# Side-chain chemistry at a minibinder interface with superoxide dismutase

A protein surface that mixes aromatic rings, aliphatic patches and charged groups poses a problem of balance: a binder must cover the nonpolar parts without depriving polar groups of water or a partner. The surface here belongs to superoxide dismutase from Paenibacillus sp. 598K, possibly a single domain of it, and the binder is a 93-residue miniprotein that meets it with two helices.

Target sequence: MPPEPLAAQLTRDFGSFEAFQQQFSQAAEKVEGGGWTILVWSPRSGRLEILQAEKHQNLSQWDVIPLLPLDVWEHAYYLKHQNKRADYIQDWWKVVNWPYVNERFIEARRLRWQPY

Starting binder: HEHDEDDEDDDEERGQFRRNLKIMLRIFGSVLDQVAQQIREIAEEDEEGDDEAAEYLAHEEVQEFMRILMQMMERLLRRQLRAAEEEERRRHH

Predicted structure:
Amino acid sequence: MPPEPLAAQLTRDFGSFEAFQQQFSQAAEKVEGGGWTILVWSPRSGRLEILQAEKHQNLSQWDVIPLLPLDVWEHAYYLKHQNKRADYIQDWWKVVNWPYVNERFIEARRLRWQPY
Amino acid sequence: HEHDEDDEDDDEERGQFRRNLKIMLRIFGSVLDQVAQQIREIAEEDEEGDDEAAEYLAHEEVQEFMRILMQMMERLLRRQLRAAEEEERRRHH
């Protein structure tokens, strides 16, 4: 369970932490080929968002700050089994350092250059 | 009026830019560390097999993630540079 203030923000933006986990995991499973699924902070919208970054994707419209990345690139090649991506994602949740993600979130909200 | 004010304004803008850059580097560095640690842990749990292939793929994954991070940072830095360009335009007179 992430600490505050991140926990409250996840609940506000996704409904609950469990709903966030489900949406993030589903987004990660849907990445075609190699890529990343990233929890980001959007200063423009004032919300947390889930983004998918696929190989060769144009990221020119992303004014966002990364908080939590999940690499779904070449990991499936190492495991060599069809169901390994879902198992990999479950194992990944166990190694998330939530205090560090929360620190990034706190710092991300402090970065202000210009009003959007 | 005085040139000292112009020098102090330039120093303040450089200080603000450097402070924002330090914060951005801290966030992005922290994210990169997490990815690198995760890749190492997953590689250590891999089945016995081609360790050279696993090591090569892990290196490629880290490099591609660094490219994504650099694109994100570039977008954010452009906002900072645009503000500096507007300040210089006002001083152009």

All structures and outcomes below are computed, with scoring at the interface, and none is measured. Each step makes one or more replacements in the running best and is judged against it.

## The two helices and their nonpolar partners

Asn20Val, in the binder's first helix, leaves predicted affinity about level. Both side chains rest against target Leu111, and although the pose shifts, the more hydrophobic one brings no evident advantage.

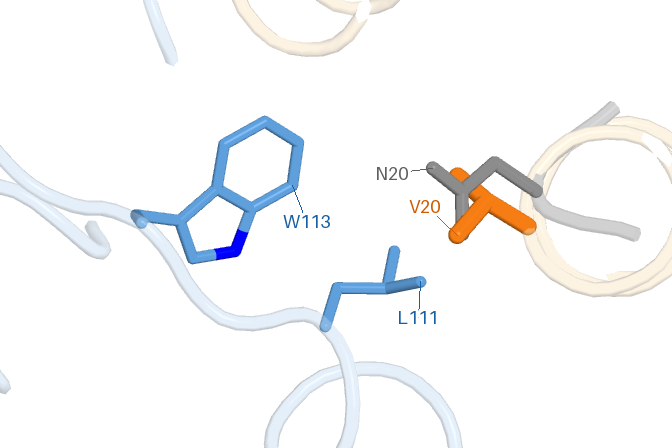
Asn20Val beside target Leu111 and Trp113, with the old side chain gray, the new one orange and target residues blue. The close-ups each come from a single predicted structure, whose polar contacts are dashed; the description keeps to bonds found in a majority of the models.

Glu64Trp, in the second helix, scores about the same as the running best. The indole keeps the glutamate's contacts with target Trp36 and Trp73 and adds Gly35 and Lys55. Binder Glu60 and Ile68 lose their own tryptophan contacts, however, which may cancel the gain.

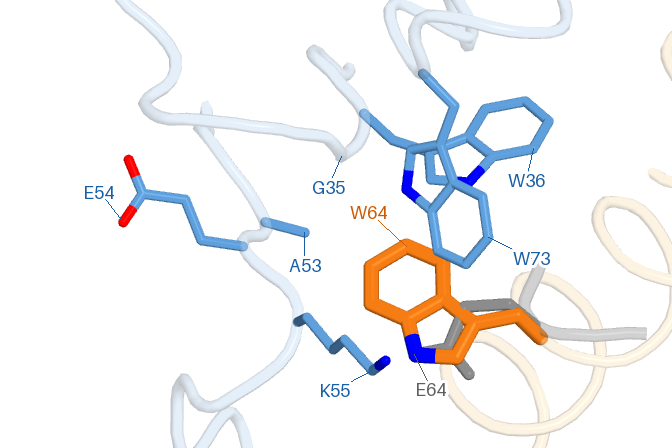
Glu64Trp with target Gly35, Trp36, Lys55 and Trp73.

Ile27Pro is predicted to bind far worse. The isoleucine sits among target Ile65, Arg104, Glu107 and Ala108, whereas the variant cannot be placed reliably. Proline lacks a backbone NH, so it probably disrupts the first helix as well as removing that packing.

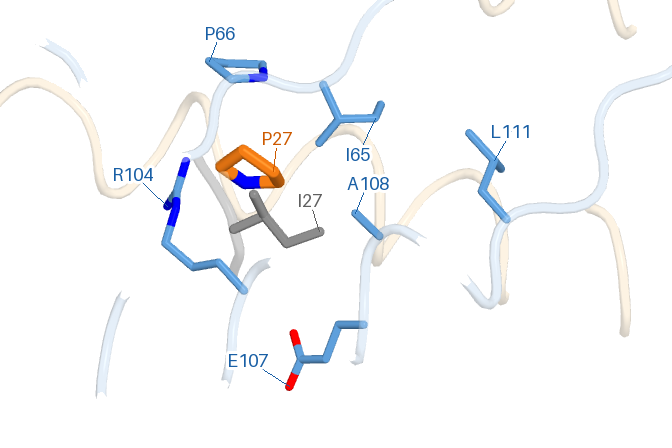
Ile27Pro with target Ile65, Arg104, Glu107 and Ala108.

With Val31Thr, predicted affinity rises, and the variant becomes the running best. Valine lies against target Pro66, Pro69 and Arg104. In a shifted pose, threonine keeps Pro69 and hydrogen-bonds to Arg104, while binder Gln34 loses its bond to that arginine. A valine-sized residue bearing a hydroxyl plausibly suits this border between prolines and a charged group.

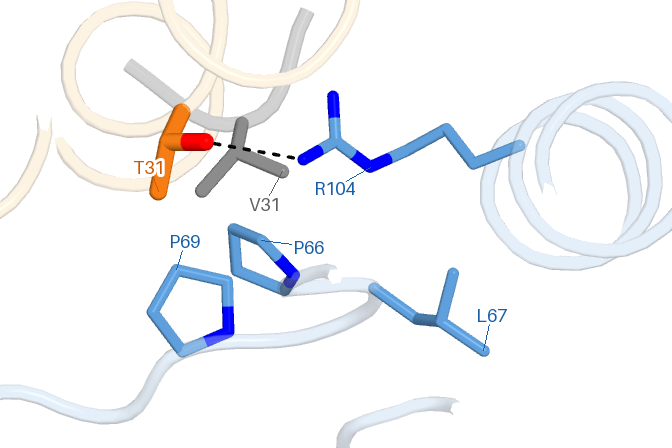
Val31Thr with target Pro66, Leu67, Pro69 and Arg104.

## Around target Asp71 and Gln114

Glu61Ile is inferior by the score. In the second helix, the glutamate touches target Trp73 and His75; isoleucine meets Trp36, Asp71 and Ala76 instead. Setting a hydrocarbon against the aspartate offers its charge no partner, which may explain the loss.

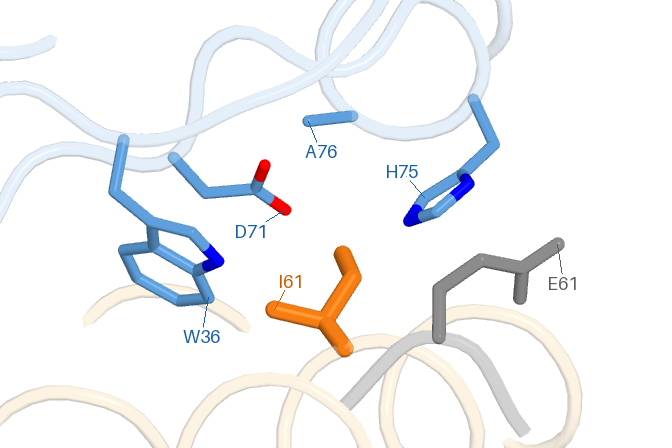
Glu61Ile with target Trp36, Asp71, His75 and Ala76, the old binder laid onto the new pose.

Glu41Arg+Glu61Arg+Ala83Leu is predicted to bind better, and all three replacements are carried forward. Binder Arg61 lies along target Trp36 and Trp73 and forms a salt bridge with Asp71. Binder Arg41 gives up the glutamate's contact with target Val95, while binder Leu83 grazes target Gln114, where alanine had no stable contact. The salt bridge is an attractive explanation, but the pose shifts and this step cannot apportion credit.

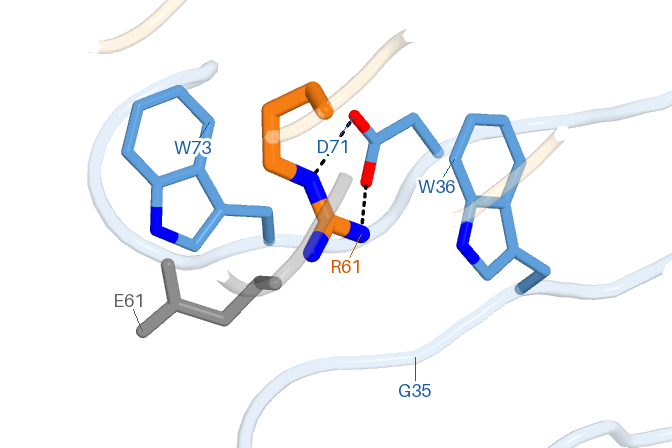
Glu61Arg with target Trp36, Asp71 and Trp73, the old binder laid onto the new pose.

Leu83Phe makes no appreciable difference to the score. Late in the second helix, the ring meets target Gln114 more fully than leucine does, but covering this polar loop residue seems to be worth little.

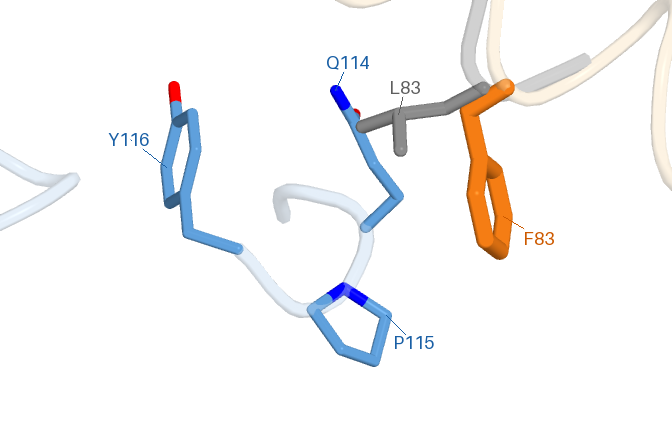
Leu83Phe with target Gln114, Pro115 and Tyr116.

## The first helix, from target Ile65 to Arg104

Predicted affinity falls steeply with Ile27Lys, which yields no trustworthy model of the complex. Lysine favors helices, so the likelier trouble is a flexible, charged chain replacing compact hydrocarbon between target Ile65 and Ala108, close to the positive Arg104.

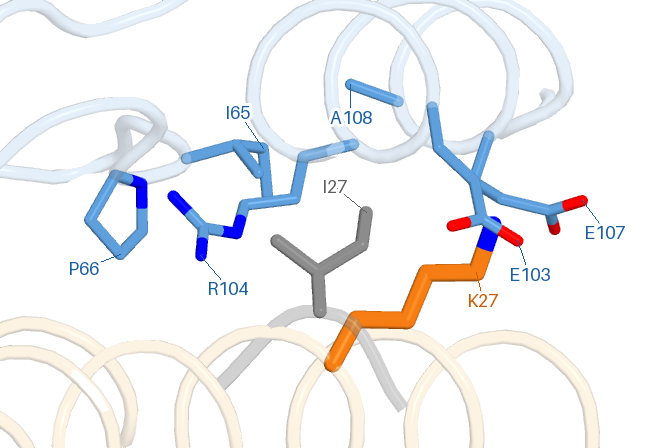
Ile27Lys with target Ile65, Arg104, Glu107 and Ala108, the variant laid onto the earlier design's pose.

Met24Leu is essentially tied with the running best. Both residues touch target Ile65 and Leu111, as expected of a conservative exchange on an aliphatic patch.

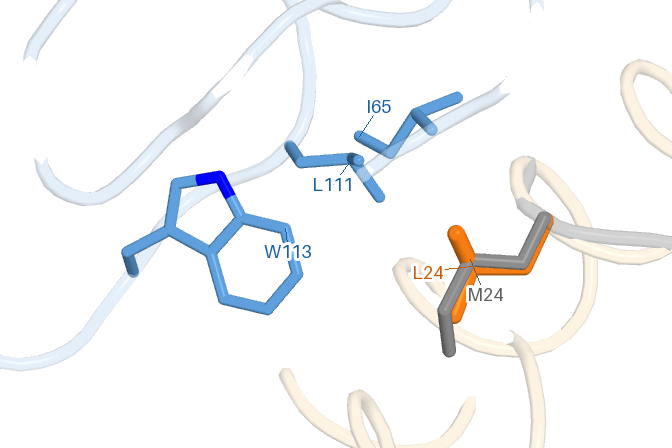
Met24Leu with target Ile65 and Leu111.

Met24Tyr is predicted to bind worse. Tyrosine keeps target Leu111 and reaches Trp113 but loses Ile65, and binder Leu76 also parts from Ile65. The rigid ring apparently fits this patch less well than methionine or leucine.

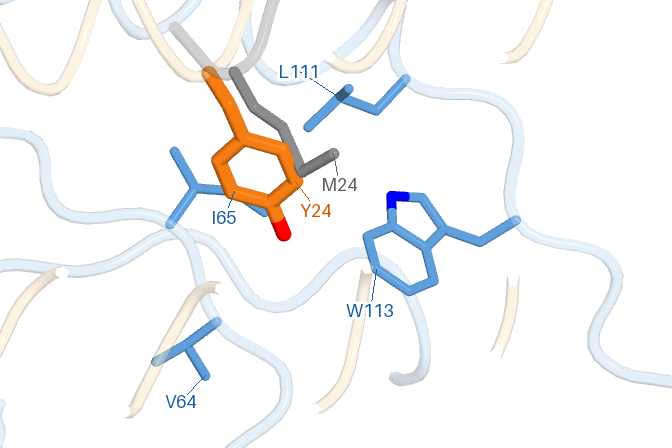
Met24Tyr with target Ile65, Leu111 and Trp113.

Ile42Met leaves the score roughly unchanged. At the far end of the first helix, isoleucine touches target Ala76, while methionine reaches Tyr88, Asp91, Trp92 and Val95. Binder Glu45 loses a salt bridge with target Lys80, so the outcome may reflect a trade.

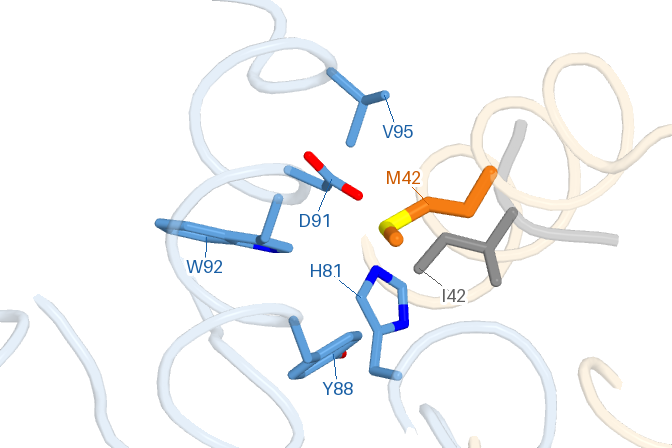
Ile42Met with target Tyr88, Asp91, Trp92 and Val95, the old binder laid onto the new pose.

Gln34His lowers predicted affinity. Either residue hydrogen-bonds to target Arg104, so that bond does not explain the difference. Binder Thr31 loses its packing with target Leu67 and Arg104, suggesting that the imidazole unsettles its neighbor one turn away.

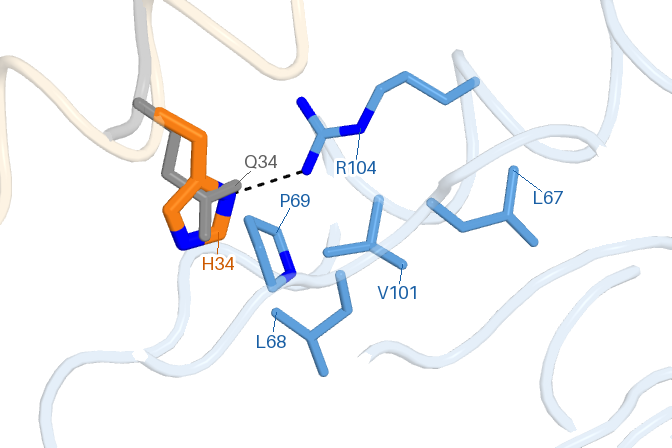
Gln34His with target Leu67, Pro69 and Arg104.

## The second helix, along the target's tryptophans

Arg61Asn is inferior to the running best by the score. The short amide retains target Trp73 but loses Trp36 and the salt bridge with Asp71. This single replacement supports a role for arginine, whose length and charge can serve both the rings and the carboxylate.

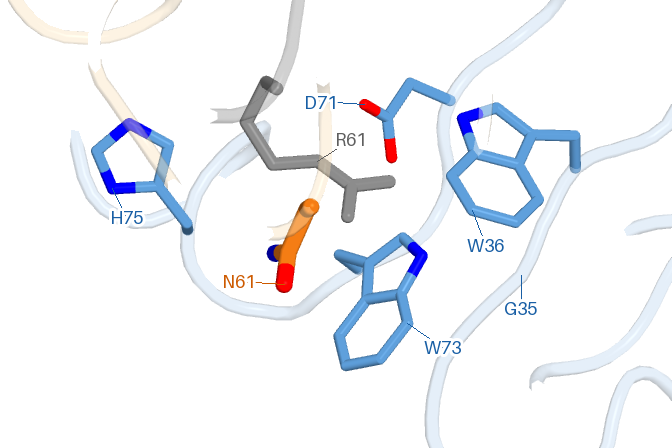
Arg61Asn with target Trp36, Asp71 and Trp73.

Arg79Tyr is predicted to bind better and becomes the running best. The arginine touches target Trp113 but lies near the like charge of Arg44. Tyrosine keeps Trp113 and settles against Pro43 and Arg44, plausibly exchanging repulsion for aromatic packing. Binder Gln16 also gains hydrogen bonds to the backbone of target Arg112 and Gln114.

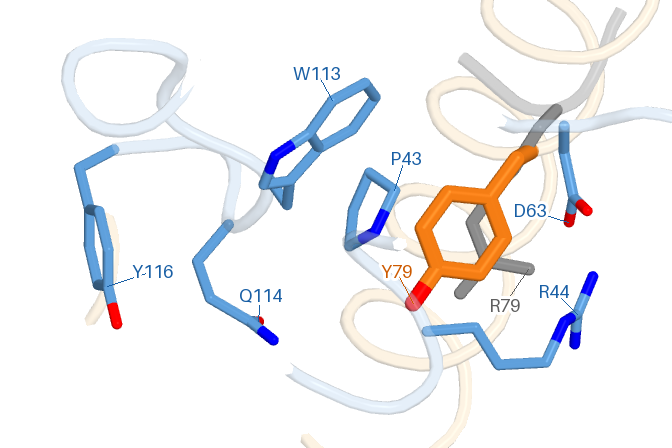
Arg79Tyr with target Pro43, Arg44 and Trp113.

Ile68Lys brings a large fall in predicted affinity. Isoleucine contacts target Trp36 and Trp62. Lysine keeps Trp36 but leaves Trp62 for Lys55 and Leu59, hydrogen-bonding to the backbone of Glu54, Lys55 and Gln57. These bonds probably fail to repay the lost nonpolar fit and the cost of desolvating a charge, and binder Gln16 loses its backbone bonds too.

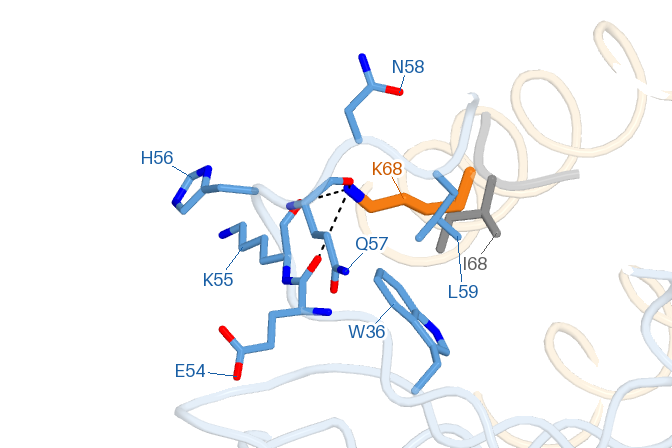
Ile68Lys with target Trp36, Glu54, Lys55, Gln57 and Leu59.

## Positions around target Pro66 and Pro69

Ile27Glu+Asp46Asn+Leu69His is predicted to bind far worse. In a shifted pose, binder Glu27 makes a backbone hydrogen bond to target Arg104, but loses the isoleucine's packing and approaches the like-charged target Glu107. Binder His69 touches target Pro66 as leucine did, and binder loop position 46 has no lasting contact before or after. Earlier steps cast suspicion on position 27, although its effect is not isolated here.

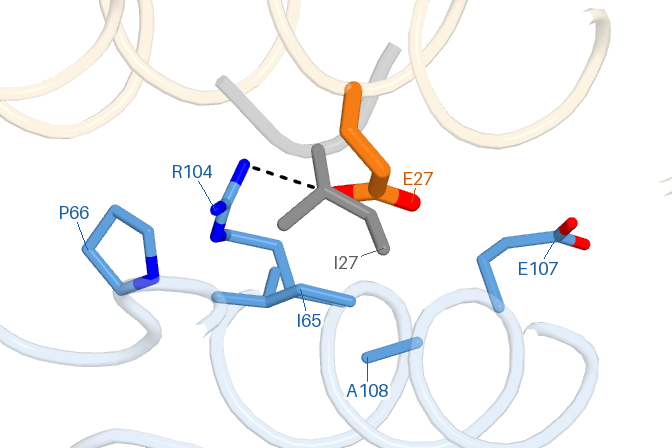
Ile27Glu with target Ile65, Arg104, Glu107 and Ala108.

With Ile27Val, predicted affinity falls. Valine still touches target Ile65 and Arg104 but no longer reaches Glu107 or Ala108. Hydrophobicity alone therefore seems insufficient, since removing a single carbon leaves the site underfilled.

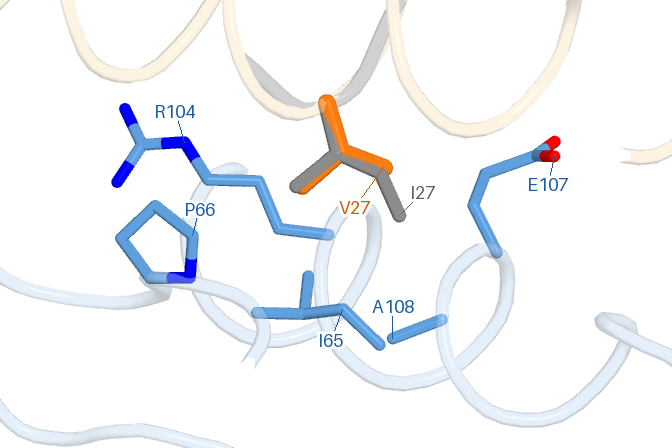
Ile27Val with target Ile65, Arg104, Glu107 and Ala108.

Val35Ile+Phe65Thr+Leu83Met is far inferior by the score. Binder Ile35 keeps target Pro69 and adds Asp71, and binder position 83 moves from target Trp113 to Gln114. Binder Phe65 spans target Trp36 and Pro69, whereas threonine contacts and hydrogen-bonds to Trp36 alone. Losing the ring is a plausible cause, but the replacements are not tested separately.

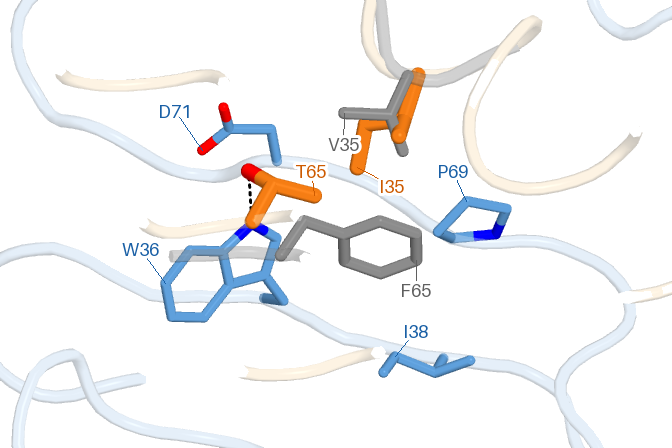
Val35Ile and Phe65Thr with target Trp36, Pro69 and Asp71.

## What the target asks of a binder

The best design overall carries Val31Thr+Glu41Arg+Glu61Arg+Arg79Tyr+Ala83Leu. It is predicted to bind far better than the start, and its interface is modelled with confidence.

Best binder: HEHDEDDEDDDEERGQFRRNLKIMLRIFGSTLDQVAQQIRRIAEEDEEGDDEAAEYLAHERVQEFMRILMQMMERLLRYQLRLAEEEERRRHH

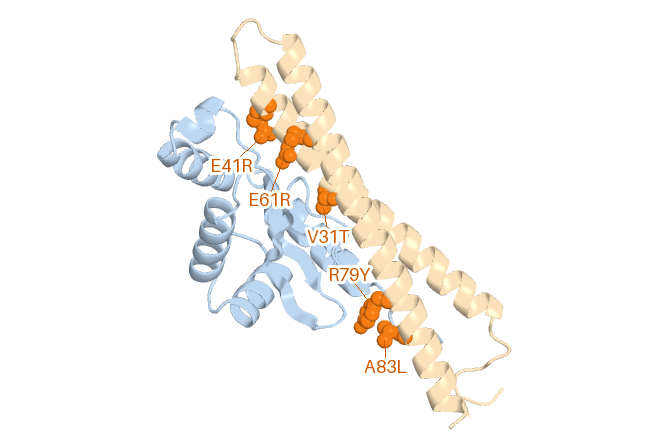
The whole final complex, with the target pale blue, the binder pale orange and side chains that differ from the start as orange spheres.

The predictions favor a nonpolar center with closely fitted side chains. The binder does best with isoleucine at position 27, between target Ile65 and Ala108, with methionine or leucine at 24 against target Leu111, and with isoleucine at 68 between target Trp36 and Trp62. Phenylalanine at binder position 65 is probably worth keeping, on less direct evidence.

Around this center, the predictions favor side chains matched to the target's charges: threonine at 31 and glutamine at 34 beside target Arg104, arginine at 61 facing target Asp71, and tyrosine at 79 against target Pro43, Arg44 and Trp113. Binder positions 20, 42, 64 and 83 tolerate the single replacements tried, without gain.

On the binder, the predictions argue against proline, charge or a smaller residue at 27, lysine at 68, tyrosine at 24, histidine at 34, and isoleucine or asparagine at 61. Extra contacts alone do not reliably raise predicted affinity, particularly when existing packing is given up to make them.